Target, a glyoxalase/bleomycin resistance protein/dioxygenase superfamily protein from Pseudomonadota: MAETTGLNHLGLAVRDLAQTTAFFTDALGFDEIGRDETYPRTTVTDGTVRLTLWQTDAGAAAFDRRANIGLHHLALTVPSEAALMAIAQKLSATPGVRIAFMPEPMGAGPRKHMMLHEPGGIRIELVWPGA

Starting design, a 64-residue minibinder: SEEEEEEIEELEERINMLQRFYPFVQQMAQQSGDPDLAAVAEEIRARLEEMFELLERMRREAQQ

In silico complex, binder last:
Amino acid sequence: MAETTGLNHLGLAVRDLAQTTAFFTDALGFDEIGRDETYPRTTVTDGTVRLTLWQTDAGAAAFDRRANIGLHHLALTVPSEAALMAIAQKLSATPGVRIAFMPEPMGAGPRKHMMLHEPGGIRIELVWPGA
Amino acid sequence: SEEEEEEIEELEERINMLQRFYPFVQQMAQQSGDPDLAAVAEEIRARLEEMFELLERMRREAQQ
């Protein structure tokens, strides 16, 4: 049996705190639930997942899942197939978002997913786990 | 300008992506009978119309 029961929160280093915070709040509908102006840092949640977003120093290297040890991507669950399709079309028109691929089947089962990079470059997967 | 040309190309890529996505959603809506998917298909159609109008405007305003 595992010694932990889930993800409490995930801390992400971000190059532009306001920009990435806005992506989560405005594009994905997260709520901002905390802020520290001195670091600076924000905290956002969708009610299940809690993310802390931490402003990097100037000159920080770009996100690179192949060259840098750390995050390859973050996967978030969406509640329905229609919700996945709706957010995909919204993201296709969201400035700064780069869609890696639109919703497609995930493996052989009923699951579907899509992949994007938010305006700061962090790679995010959206998954509908199936009926 | 070079910045304007890049914005036009980005919009063109987004239009192409959404155009390919549209029939996929339409087919799913028809096969499932799900009114939420039908609503998404209509949202895509309306968004493409807006994007084409914007693209046309940007092309007219681009400096050559």

The site comprised the target's helix from Glu81 to Ala93, the following loop through Val97, the strand residues Ile99 and Lys112, and a loop from Met102 to Pro105. The binder met it with two helices, the first supplying positions 14 to 28 and the second positions 37 to 51. All structures and binding changes here were computed, not measured. Each variant was built on and compared with the reference, meaning the best design up to that point.

Predicted engagement of the target by the Arg14Glu/Phe21Ala/Phe24Gly/Arg47Met variant waned. The binder's Arg14 had hydrogen-bonded to the backbone of target Ser92, Thr94 and Val97, while Phe21 had nestled among target Met85, Ala88, Met102 and Pro103. Binder Phe24 had touched Met85, and Arg47 had reached Gln89 and Ala93. None of the replacements held a steady contact, and the pose changed, probably because hydrogen-bond donors and aromatic bulk were removed together.

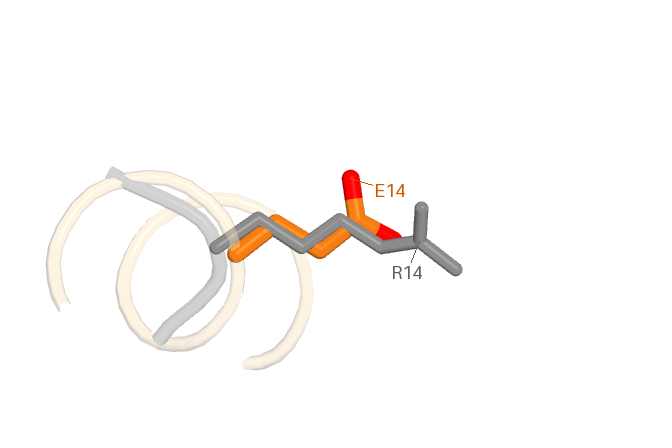
Arg14Glu with the old binder laid onto the new pose, where gray marks the old side chain, orange the new, and blue would mark target residues if any were near enough to draw. Each close-up shows one of several predicted models, with close polar atoms joined by dashes; a bond that most other predictions lack is treated as absent in the text.

With Leu18Met/Met51Leu, binding was predicted to be much weaker than for the reference. In the first helix, Met18 kept leucine's contact with target Gln89 and added Ser92, while in the second, position 51 lost its faint touch on Ser92. Such modest changes do not explain so large a drop.

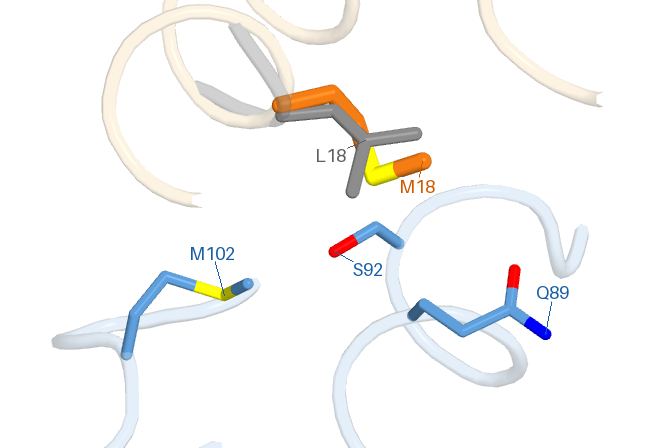
Leu18Met beside target Gln89, Ser92 and Met102.

Predicted affinity for the Val25Met/Glu43His variant went down sharply. The binder's Val25 had rested on target Met85, and Glu43 had hydrogen-bonded to target Gln89. The variant could not be placed reliably, so crowding by the longer methionine was only one possible cause.

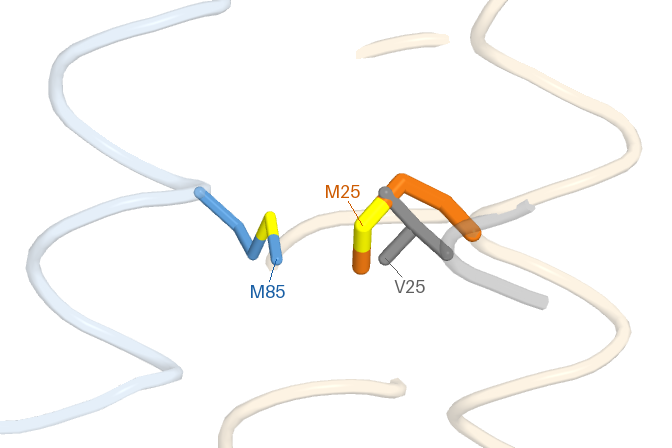
Val25Met beside target Met85.

Modelled engagement by the Leu18Phe/Phe24Asn variant fell steeply, and no dependable pose emerged. A rigid ring may have been too bulky where the binder's Leu18 had met target Gln89. Asparagine would also have offered target Met85 far less nonpolar surface than Phe24 had.

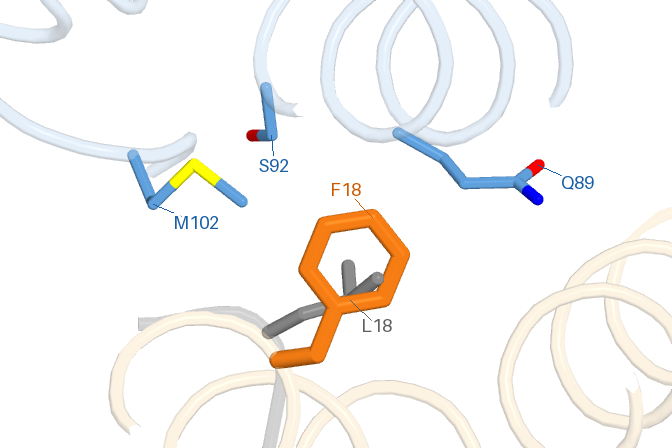
Leu18Phe near target Gln89, Ser92 and Met102.

For Met17Ile/Val25Phe, the prediction was far weaker binding, again with an uncertain placement. The binder's flexible Met17 had lain against target Ile99 and Met102, which a shorter, branched isoleucine might reach less well. Phenylalanine was also a second, bulkier substitute for the compact Val25 beside target Met85.

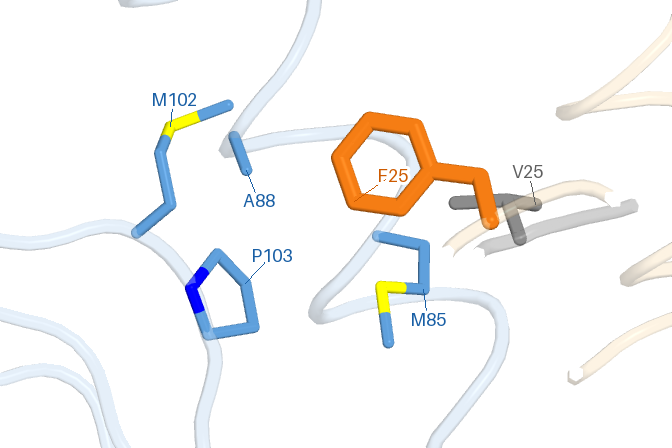
Val25Phe near target Met85, Ala88, Met102 and Pro103.

Predicted affinity for the Leu18Ser/Met51Tyr variant dropped heavily, with no trustworthy complex to inspect. Serine removed most of the side chain that had leaned on target Gln89, and tyrosine put a large ring where Met51 had only grazed target Ser92. Either could have spoiled the fit.

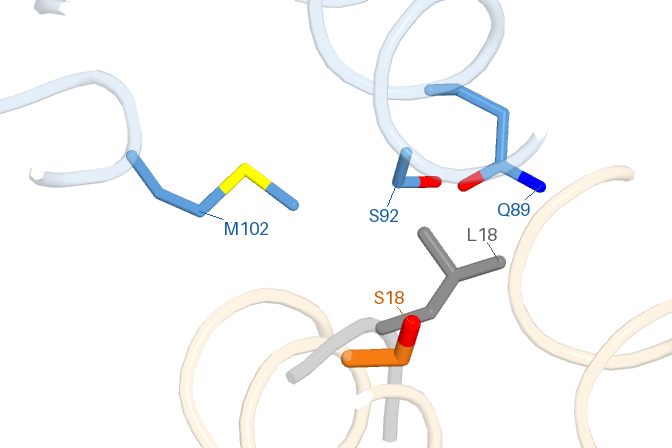
Leu18Ser near target Gln89, Ser92 and Met102.

Computed engagement by the Glu43Gln/Arg47Thr variant intensified. Both second-helix residues had hydrogen-bonded to target Gln89. Now Gln43 lay against it, and Thr47 kept a hydrogen bond but gave up arginine's contact with target Ala93. Binder Met51 picked up Ala93, and Leu18 shifted from Gln89 to Ser92. The neutral pair may have let the helices settle more snugly around this uncharged patch. This variant became the reference.

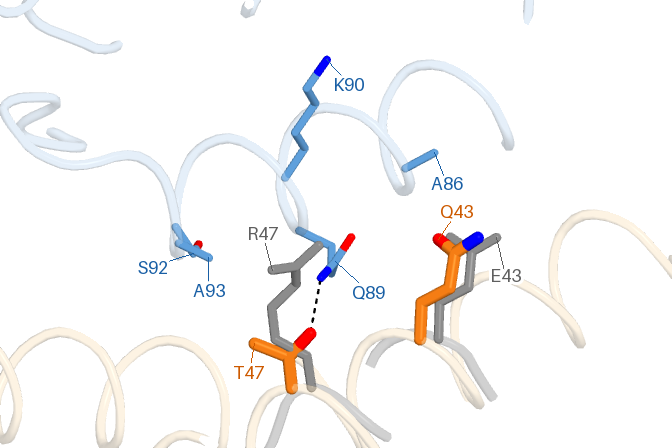
Glu43Gln and Arg47Thr near target Ala86, Gln89, Lys90, Ser92 and Ala93.

With Met17Leu/Ile44His, predicted binding weakened greatly against the new reference. Binder Leu17 still met target Ile99 and Met102, and His44, like isoleucine, met Gln89. However, binder Leu18 returned to Gln89 and Phe21 lost target Ala88. That suggested a disturbed fit, though the contacts hardly accounted for the size of the loss.

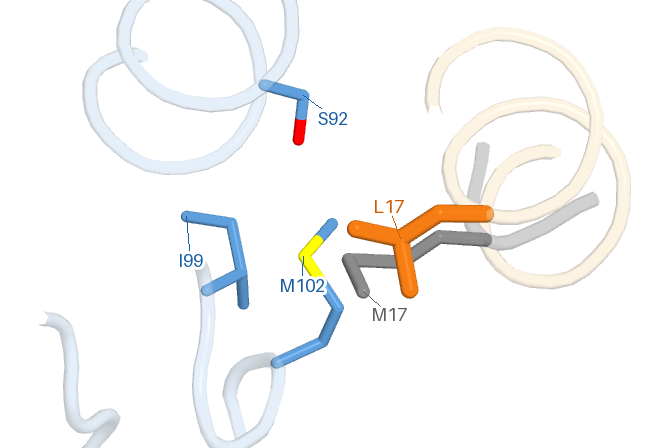
Met17Leu beside target Ser92, Ile99 and Met102.

Predicted affinity for the Met17Arg/Gln43Glu/Ile44Leu/Thr47Lys variant fell a long way, and its pose was unresolved. It put a charge where the binder had met the nonpolar target Ile99 and Met102, brought charges back beside Gln89, and reshaped position 44, another neighbour of Gln89. No single mutation could be blamed.

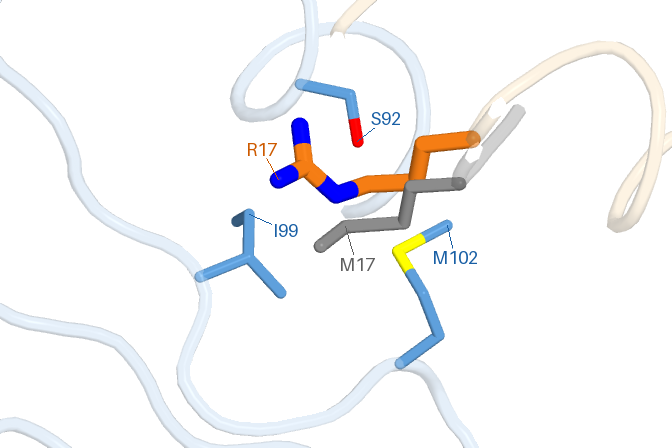
Met17Arg near target Ser92, Ile99 and Met102.

Modelled engagement by the Leu18Ile/Met51Thr variant declined severely, leaving no credible pose. The binder's Leu18 and Met51 had covered target Ser92 and Ala93, respectively. Both replacements branch close to the backbone, which suits a helix less well and may have prevented the same reach.

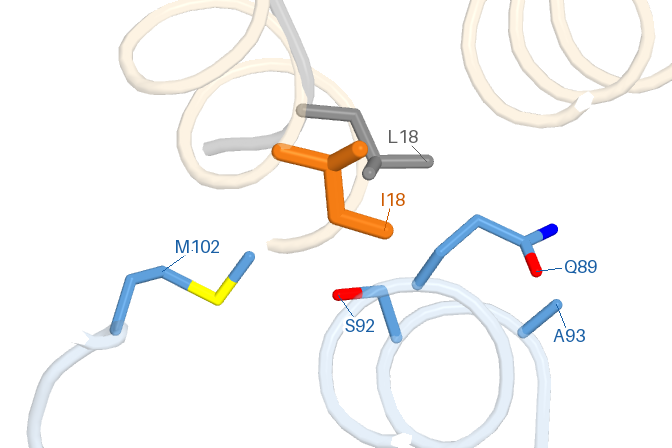
Leu18Ile, laid onto the earlier design's pose, near target Gln89, Ser92, Ala93 and Met102.

For Met17Gln/Phe24Tyr, binding was predicted to improve on the reference. Binder Gln17 stayed against target Ile99 and hydrogen-bonded to its backbone, while letting go of Met102. Tyr24 kept the ring on target Met85 and added a hydrogen bond to Lys112. Binder Met28 lost target Glu81, but adding polar tips to side chains that still packed plausibly outweighed these losses. Both mutations were carried forward.

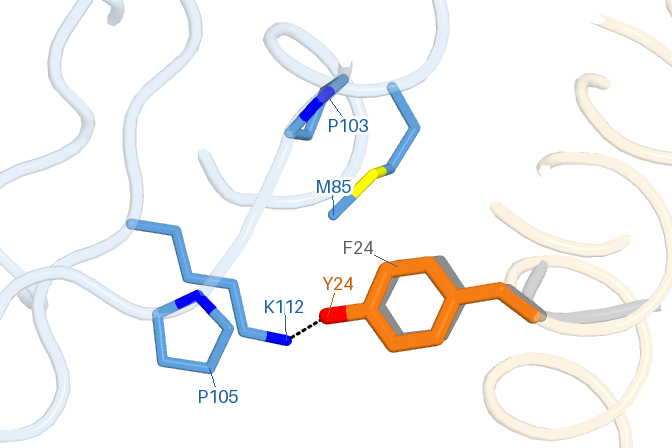
Phe24Tyr near target Met85, Pro103, Pro105 and Lys112.

Predicted affinity for the Glu4Gln/Leu54Glu variant stayed about the same. Neither binder position held a steady contact with the target before or after, which fitted the lack of effect. The reference was retained.

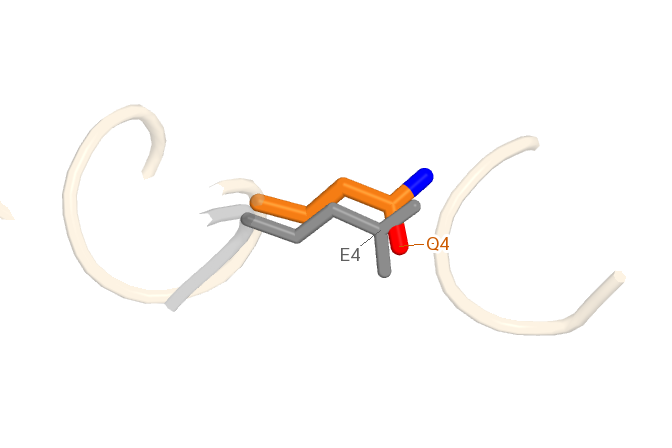
Glu4Gln, with no target residue close enough to draw.

Computed engagement by the Glu10Asp/Met28Leu/Gln30Arg/Leu54Glu variant grew stronger. Only binder position 28 had a steady target contact, with leucine resting on Met85 as methionine had. A less flexible side chain might have helped there, or the other mutations might have acted indirectly, but the contacts did not explain the gain. All four entered the reference.

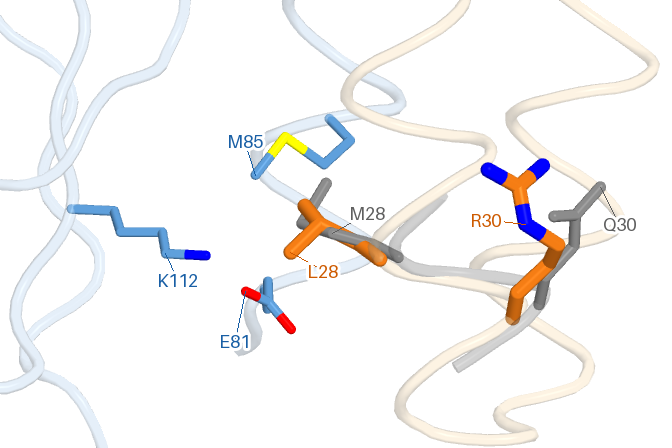
Met28Leu and Gln30Arg, with target Glu81, Met85 and Lys112.

With Phe21Tyr/Tyr24Phe, predicted binding was far weaker than for the reference. Binder Tyr21 kept target Met102 but lost Met85, Ala88 and Pro103. Position 24 lost both Met85 and its hydrogen bond to Lys112, and binder Leu28 and Leu37 also came off Met85. Since Phe24 had reached Met85 in earlier designs, the likelier disruption was a hydroxyl forced into the nonpolar pocket around position 21.

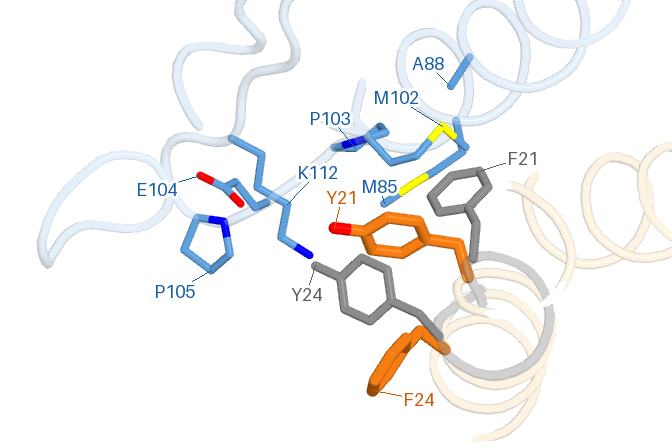
Phe21Tyr and Tyr24Phe among target Met85, Ala88, Met102, Pro103, Glu104, Pro105 and Lys112.

Predicted affinity for the Leu28Arg/Leu37Arg variant went down steeply. Both binder arginines formed salt bridges with target Glu81. However, Arg28 left Met85 and came near the like charge of Lys112, while Arg37 kept Met85 but lost leucine's contact with Ala82. Exposed salt bridges often contribute little, and these apparently could not repay the lost packing and the repulsion.

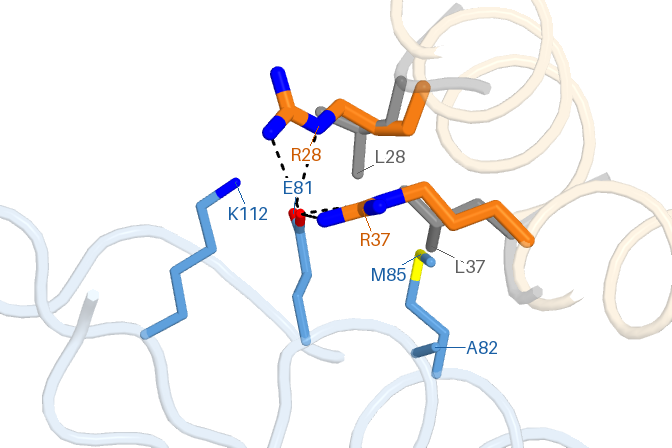
Leu28Arg and Leu37Arg near target Glu81, Ala82, Met85 and Lys112.

Modelled engagement by the Tyr24Arg/Asp36Glu/Gln43Val/Ile44Phe variant diminished greatly. Binder Arg24 held neither of tyrosine's target partners, Met85 and Lys112, perhaps being repelled by the lysine. Glu36 sat more firmly on target Ala82, and Val43 and Phe44 stayed on Gln89. Despite new contacts elsewhere, binder Leu18, Phe21 and Val25 lost target Ser92, Ala88 and Met85, respectively, suggesting that the first helix had been unseated.

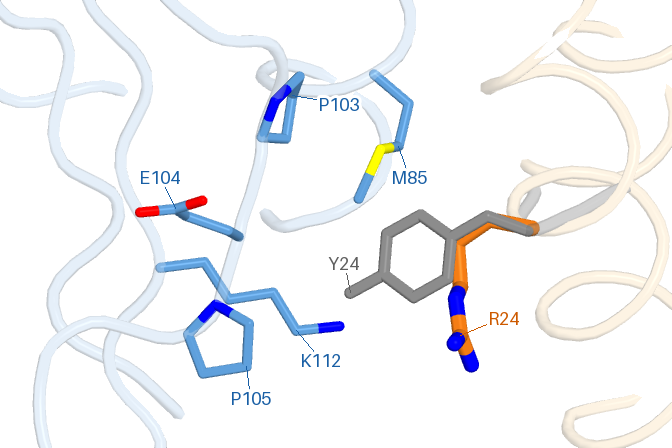
Tyr24Arg near target Met85, Pro103, Glu104, Pro105 and Lys112.

For Leu37Asn/Val40Ala, the prediction was a large loss of binding. Binder Asn37 hydrogen-bonded to target Glu81 but abandoned Ala82 and Met85, and Ala40 only brushed the Met85 and Ala86 surface that valine had covered. Added contacts from binder Leu28 to Glu81 and Thr47 to Gln89 did not seem to compensate for the thinner nonpolar cover.

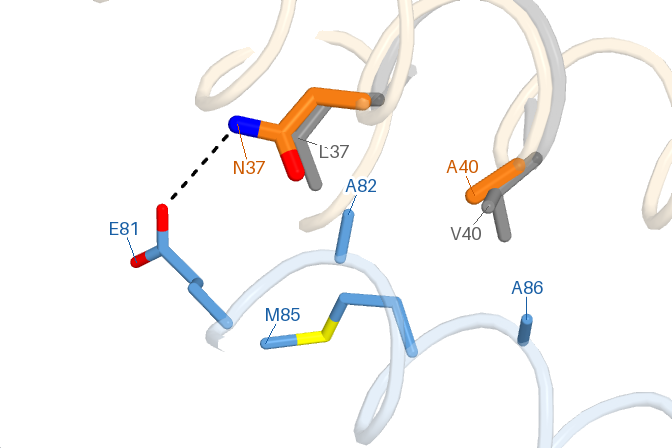
Leu37Asn and Val40Ala beside target Glu81, Ala82, Met85 and Ala86.

Predicted affinity for the Arg14Asn/Phe21Val/Tyr24Asp/Val40Met variant plunged, and the binder could not be positioned with any certainty. Asparagine was probably too short to replace arginine's hydrogen bonds to the target backbone at Ser92, Thr94 and Val97. Both rings on target Met85 were also gone, and position 40 beside it had grown, so the causes could not be separated.

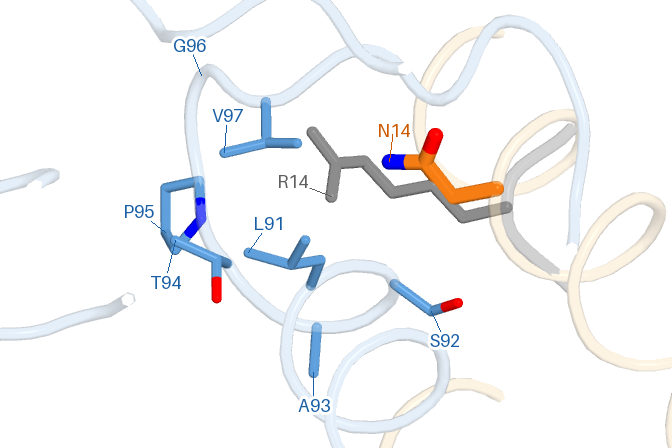
Arg14Asn, laid onto the earlier design's pose, near target residues Leu91 through Val97.

The best design overall combined Glu43Gln/Arg47Thr, Met17Gln/Phe24Tyr and Glu10Asp/Met28Leu/Gln30Arg/Leu54Glu. It had a confidently modelled interface and was predicted to bind far better than the start.

Its sequence: SEEEEEEIEDLEERINQLQRFYPYVQQLARQSGDPDLAAVAEQIRATLEEMFEELERMRREAQQ

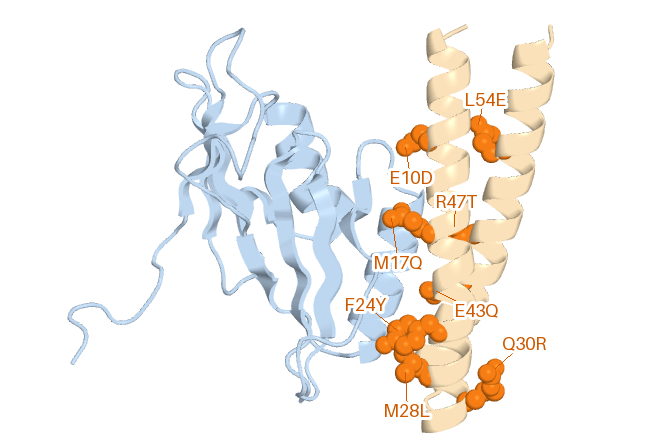
The whole final complex, with the target in pale blue, the binder in pale orange and side chains that differ from the start as orange spheres.

Although mutations always came in groups, the predictions favored a consistent arrangement. At its centre was nonpolar cover for target Met85 and its neighbours, from binder Phe21 and the compact aliphatic Val25, Leu28, Leu37 and Val40. Around that core they favored precisely placed hydrogen bonds: binder Arg14 to the target backbone at Ser92, Thr94 and Val97, Gln17 to the backbone of Ile99, and Tyr24 to Lys112, with its ring still on Met85. Target Gln89 was best served by neutral residues, the binder's Gln43, Ile44 and Thr47, with Leu18 and Met51 covering target Ser92 and Ala93.

The predictions disfavored variants that shrank or hydroxylated binder Phe21, enlarged Val25, replaced Leu18 or Ile44, put positive charge near target Lys112, or traded packing on Met85 for polar contacts with Glu81.